Student: The target is the ChrB N-terminal domain-containing protein from Actinomycetota, with this sequence: MQLWLHRYVTSATVGREWVVLSHRLPREPSGPRTTVWRRLRRMGVASFGDGVVGLPADARTREELEWVAADVVAAGGRAGVWLARPVTAEHEQQLLAEMTAARAEEYLALAEAAEQAAGLAGDERTRELRRLRRELRAVTRRDFTSPPQRDDAERAVARLGRPAGGAGVEQARATTAGPA

The starting nanobody is: QVQLQESGGGLVQAGGSLRLSCAASGRTLSVYDVGWYRQAPGKEREFVATISRSGSTNYADSVKGRFTISRDNAKNTVYLQMNSLKPEDTAVYYCAAALSIFHEPPDFPDAYDYWGQGTQVTVSS

Backbone model:
Amino acid sequence: MQLWLHRYVTSATVGREWVVLSHRLPREPSGPRTTVWRRLRRMGVASFGDGVVGLPADARTREELEWVAADVVAAGGRAGVWLARPVTAEHEQQLLAEMTAARAEEYLALAEAAEQAAGLAGDERTRELRRLRRELRAVTRRDFTSPPQRDDAERAVARLGRPAGGAGVEQARATTAGPA
Amino acid sequence: QVQLQESGGGLVQAGGSLRLSCAASGRTLSVYDVGWYRQAPGKEREFVATISRSGSTNYADSVKGRFTISRDNAKNTVYLQMNSLKPEDTAVYYCAAALSIFHEPPDFPDAYDYWGQGTQVTVSS
Repeated sequence: MQLWLHRYVTSATVGREWVVLSHRLPREPSGPRTTVWRRLRRMGVASFGDGVVGLPADARTREELEWVAADVVAAGGRAGVWLARPVTAEHEQQLLAEMTAARAEEYLALAEAAEQAAGLAGDERTRELRRLRRELRAVTRRDFTSPPQRDDAERAVARLGRPAGGAGVEQARATTAGPA
Repeated sequence: QVQLQESGGGLVQAGGSLRLSCAASGRTLSVYDVGWYRQAPGKEREFVATISRSGSTNYADSVKGRFTISRDNAKNTVYLQMNSLKPEDTAVYYCAAALSIFHEPPDFPDAYDYWGQGTQVTVSS
């Protein structure tokens, strides 16, 4: 009954604002280029073109890209920060799809690692769980689209962290999972 | 997480050809930029070629026209076809990968997080 109303409302809000960084660094030395490249990757930027990247605009993403711009200039480059909106819905959808695909891949890797860690025991399992939780937080922080793989990764890491002796209780859990 | 394994190296006479393979495991390469680098004894690691997730390529001037980088995402593998080999191409060849963010793939080694162990290519005169 109300599916068309939800879709209708959603399409009326297409065309969000983005914070966009244009930047150029000298080719040599490579250190500053590498540092900026890694920072932008950790933020989950979308590419608008060579030297041009963006994030959905909010106070955090604007501040982060302004810091990158300042660092580019301090390293002898040129940078500018803009607020912008893609002219077409197709262009915005392409940017979001690329960001989504990158996050989905990262979540799939986390889920796979969590499933593999189910075979570990003792301190090794605890260390791996701590690493996976840290990585999950990092991926989630750069996730603007919440792809369905996020839920899979969260469940896999949560399952690894359950205290009831996960691997040793699996058959018993299956027989006692009635209350869940 | 990405584990890279190079293969296809060996001894070949000048003018010959080799095809190197970089097979990935643990993760799909489909969202990664991949590069080939080489290091001769006593020299710094040198850029050879890169290919982006979308297939855009870049080559060092010293190999342009002789080497071709390609990717086969279904096999999770990147190739370096090396033709018209010269003794100065002798080196250990390394495959490297980084999650793709930009249209143009990076040509600097510090951009790459994952590296293979290398495969030796020796071109005899």

Tutor: Every structure and binding effect we discuss is computed rather than measured.

Student: Numbering sequentially along each chain, does the Ile101Ser variant gain or lose affinity compared with the starting design?

Tutor: It is predicted to lose affinity. Ile101, in the binder's CDR3 loop, rests against the target's Arg41, whereas the serine variant cannot be placed reliably. Arginine has a greasy stretch below its charged tip, which a small polar serine probably covers poorly. The starting design remains our template, the best design so far, on which each variant is built.

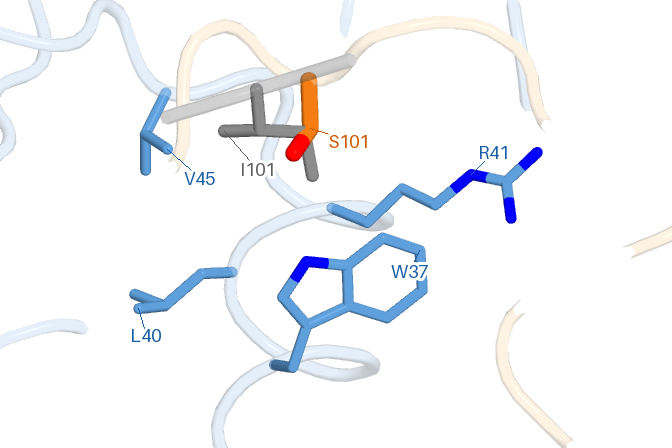
Ile101Ser, with the old side chain in gray, the new one in orange, and target residues Trp37, Leu40, Arg41 and Val45 in blue. Dashes in these pictures mark polar contacts in a single prediction; only those that persist from model to model count as bonds in the text.

Student: In which direction does Leu99Arg shift affinity?

Tutor: Neither; predicted affinity is about the same, so the template stays. In CDR3, Leu99 lies against the target's Glu106. Arginine instead hydrogen-bonds to the target's Val45 backbone and touches its Ala102, but comes close to its similarly charged Arg103. The binder also shifts. Its Ser54 and the backbone of its Ser100 gain hydrogen bonds to target Asp50 and Ser47 respectively, while its Phe102 trades target Leu40 and Val53 for Arg33. These gains and losses may cancel.

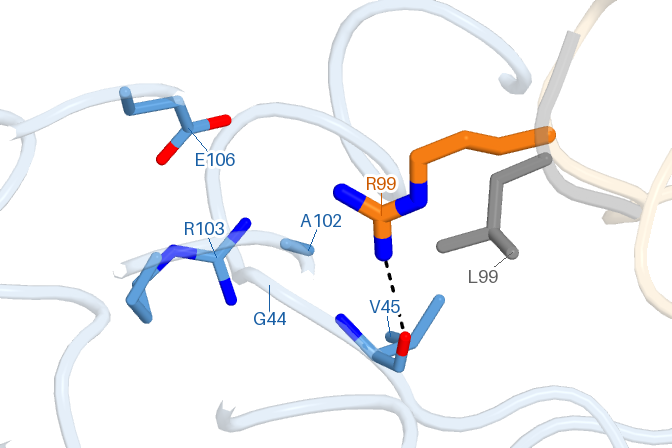
Leu99Arg, with the old binder overlaid on the new pose, near target Val45, Ala102, Arg103 and Glu106.

Student: Does Phe108Ile favour binding or disfavour it?

Tutor: It strongly disfavours it in the prediction. This CDR3 phenylalanine sits against the target's Thr34 and Trp37, and with isoleucine no dependable binding arrangement emerges. A short, branched side chain probably cannot replace a broad ring beside tryptophan.

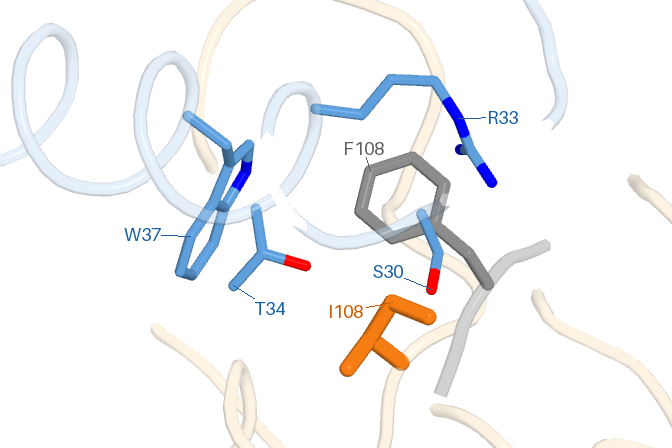
Phe108Ile beside target Ser30, Arg33, Thr34 and Trp37.

Student: Does a variant with both Ile101Asn and Ala111Leu gain or lose affinity?

Tutor: It is expected to lose affinity. In the template's CDR3, Ile101 meets target Arg41 and Ala111 meets target Trp37, but where their replacements sit is uncertain. Asparagine may be too polar, or leucine too bulky. Since they come together, neither can be singled out.

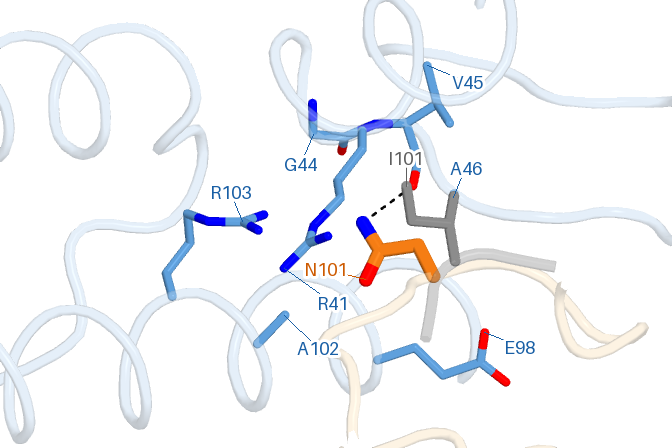
Ile101Asn, with target residues including Arg41, Val45, Glu98 and Ala102.

Student: Which way does Gly26Asn move affinity?

Tutor: Neither way; computed affinity is essentially unchanged. Gly26 in CDR1 has no consistent partner, and asparagine only grazes the target's Glu112. Meanwhile, the binder's Arg27 stops packing against target Glu105. The exchange seems to matter little, and the template keeps glycine.

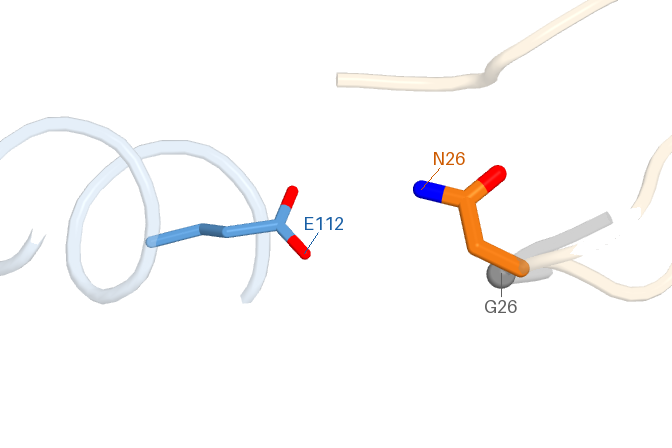
Gly26Asn near target Glu112, with the old binder overlaid on the new pose.

Student: Is Phe108Leu favourable or unfavourable for binding?

Tutor: Unfavourable, as modelled. The ring that meets target Thr34 and Trp37 is gone again, and the variant's position is unresolved. Leucine costs less than isoleucine, but both are hydrophobic, which suggests that this spot needs the ring's size or flatness as well.

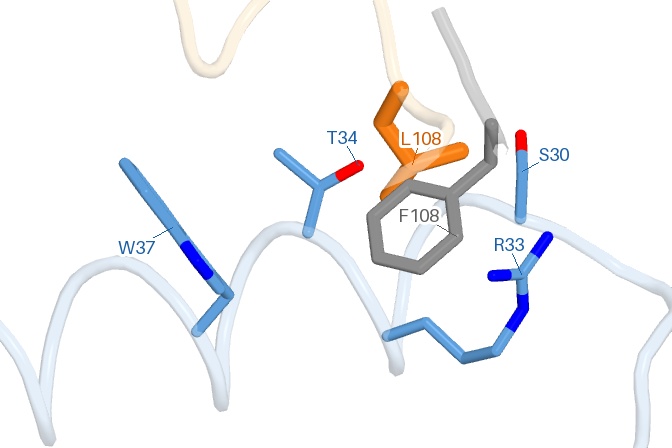
Phe108Leu beside target Ser30, Arg33, Thr34 and Trp37.

Student: Does the Glu104Gly variant gain or lose affinity?

Tutor: It loses predicted affinity. Glu104 in CDR3 lies near the target's Asp50, so removing its negative charge might seem helpful, yet the glycine variant has no trustworthy placement. The contacts don't explain this, though glycine may make the loop too flexible.

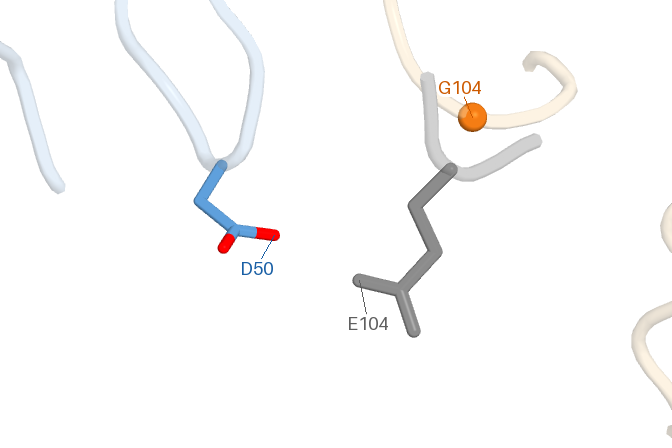
Glu104Gly near target Asp50.

Student: Does Phe102Tyr send affinity up or down?

Tutor: Down; affinity is predicted to drop. Phe102 in CDR3 nestles against the target's Trp37, Leu40 and Val53, while the tyrosine variant's fit is unclear. Tyrosine adds a hydroxyl, and this hydrophobic patch may have neither the room nor a hydrogen-bond partner for it.

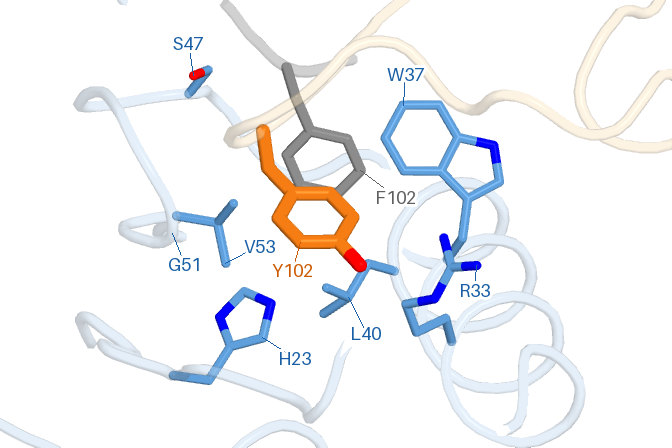
Phe102Tyr among target residues including Trp37, Leu40, Ser47 and Val53.

Student: Does Thr28Asn favour binding or disfavour it?

Tutor: Neither, it seems from the prediction. At this CDR1 position, neither threonine nor asparagine keeps a regular contact with the target, which may be why one small polar residue can stand in for another. The binder's Arg27 again loses its packing against target Glu105, at no evident cost. The template is still the starting design.

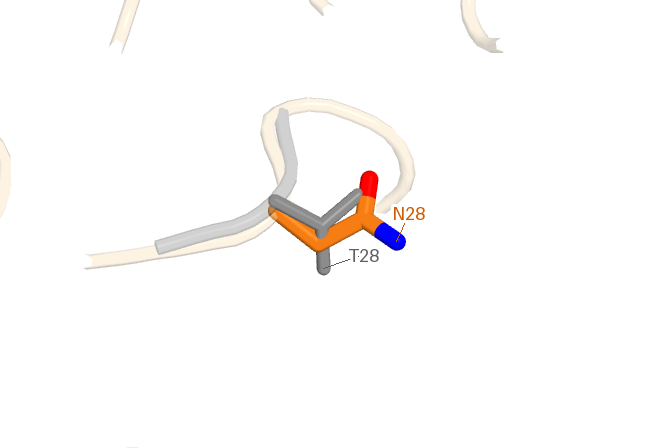
Thr28Asn, with the old binder overlaid on the new pose and no target residue near enough to draw.

Student: Does the Phe102Leu variant gain or lose affinity?

Tutor: It gains affinity, according to the prediction. Leucine keeps the contact with target Trp37 but not those with Leu40 and Val53, so the contacts alone don't account for the gain. Taken with the tyrosine result, it suggests that a smaller nonpolar side chain fits more comfortably. Phe102Leu joins the template.

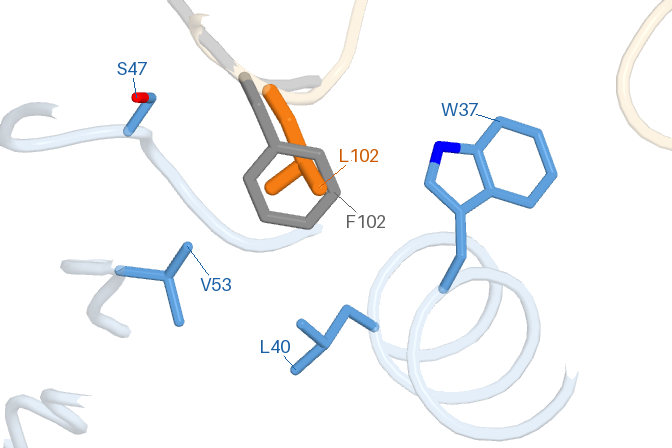
Phe102Leu among target Trp37, Leu40, Ser47 and Val53.

Student: In which direction does Asp110Glu shift affinity from this new template?

Tutor: Neither direction; affinity is expected to stay about level. Asp110 in CDR3 forms a salt bridge with the target's Arg38, whereas glutamate, one carbon longer, only brushes that residue. Perhaps the bridge contributes little, or a negative charge nearby is enough. The template keeps aspartate.

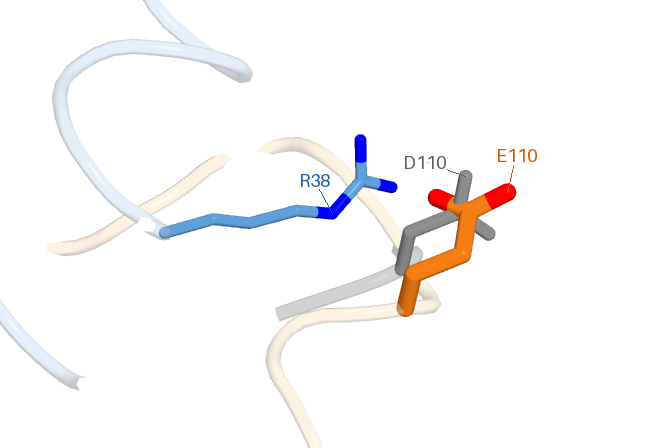
Asp110Glu beside target Arg38.

Student: Do Pro105Ala and Asp110Glu together favour binding or disfavour it?

Tutor: They are predicted to favour it. Neither proline nor alanine at CDR3 position 105 has a lasting target contact, and Glu110 again swaps the salt bridge to target Arg38 for a glancing touch, so the contacts offer no explanation. Because Asp110Glu alone is neutral, the gain probably depends on Pro105Ala, either by itself or in combination. Removing proline's backbone constraint may let the loop settle better. Both changes enter the template.

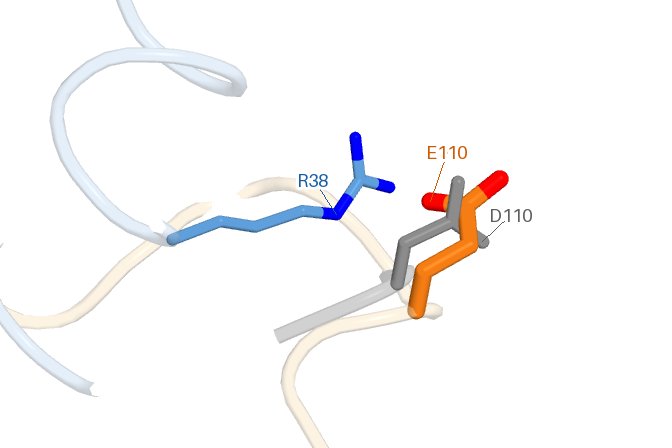
Asp110Glu, one of the two changes in this variant, beside target Arg38.

Student: Does the Val31His variant gain or lose affinity?

Tutor: It gains computed affinity. Valine and histidine at this CDR1 position both lean on the target's Glu105, so there is no new partner to explain it. Histidine's larger, polar ring may simply suit an acidic neighbour better than valine's methyl groups do. Val31His is carried into the template.

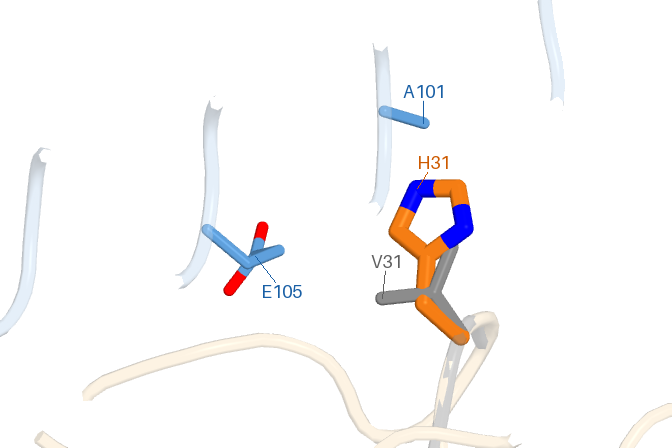
Val31His near target Ala101 and Glu105.

Student: Which way does Arg53Leu move affinity?

Tutor: Downward; predicted affinity drops sharply. Arg53 in CDR2 lies along the target's Glu98 and forms a salt bridge with it. Leucine finds no regular partner, and the binder's His103 also loses touch with target Asp50. This site probably needs arginine's reach and positive charge, and leucine has neither. The template keeps Arg53.

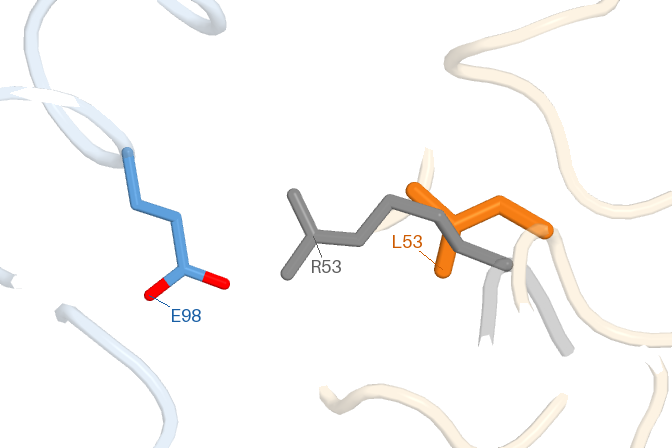
Arg53Leu near target Glu98.

Student: Does Leu99Tyr favour binding or disfavour it?

Tutor: It disfavours it heavily, as modelled. In the current template, Leu99 touches target Glu105 and Glu106. Tyrosine keeps Glu105 but exchanges Glu106 for Ala102. Elsewhere, the binder's Phe108 gains a contact with target Arg33, while the binder's Arg53 stops packing against target Glu98. Arginine is tolerated at position 99 in the starting design, so size alone may not be the problem. A rigid ring may nudge the binder out of place where a flexible chain can adapt. Leucine stays.

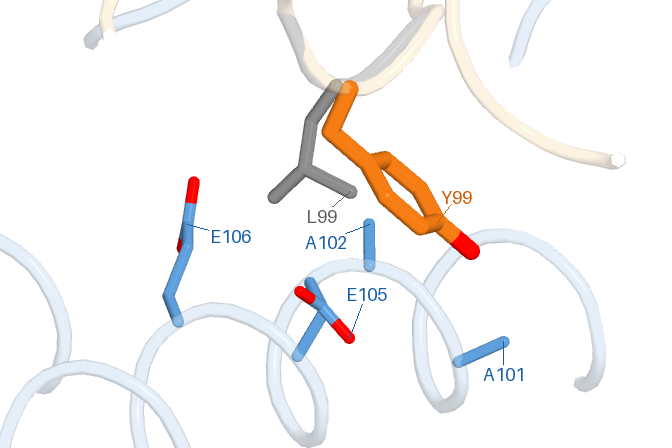
Leu99Tyr near target Ala101, Ala102, Glu105 and Glu106.

Student: Which design comes out best overall?

Tutor: The template carrying Val31His, Phe102Leu, Pro105Ala and Asp110Glu. It is predicted to bind far better than the starting design, and its interface is modelled with confidence. Its sequence is: QVQLQESGGGLVQAGGSLRLSCAASGRTLSHYDVGWYRQAPGKEREFVATISRSGSTNYADSVKGRFTISRDNAKNTVYLQMNSLKPEDTAVYYCAAALSILHEAPDFPEAYDYWGQGTQVTVSS

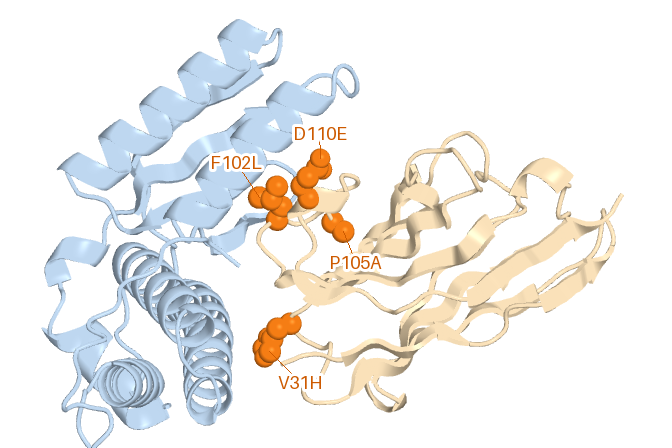
The whole final complex, with the target in pale blue, the binder in pale orange, and the side chains of Val31His, Phe102Leu, Pro105Ala and Asp110Glu as orange spheres.

Student: So what does this target want from a binder?

Tutor: The predictions favour a nonpolar CDR3 cluster around the target's helical Trp37, formed by the binder's Ile101, Leu102, Pro106, Phe108 and Ala111. They prefer an aromatic ring at 108, a hydrophobic side chain at 101, and leucine over either ring tried at 102.

Around that cluster, the model pairs opposite charges. The binder's Arg53 meets target Glu98, and replacing it with leucine is very costly. The binder's Arg27 bridges to target Glu105 and Glu112, and the binder's Asp107 and Asp113 bridge to target Arg33 and Arg41 respectively, though no variant changes those three positions. Histidine is favoured at binder position 31, as is alanine at 105 alongside glutamate at 110.

The binder changes to avoid, by these predictions, are serine at 101, tyrosine at 99 or 102, isoleucine or leucine at 108, glycine at 104, and giving up the long, positive side chain at 53.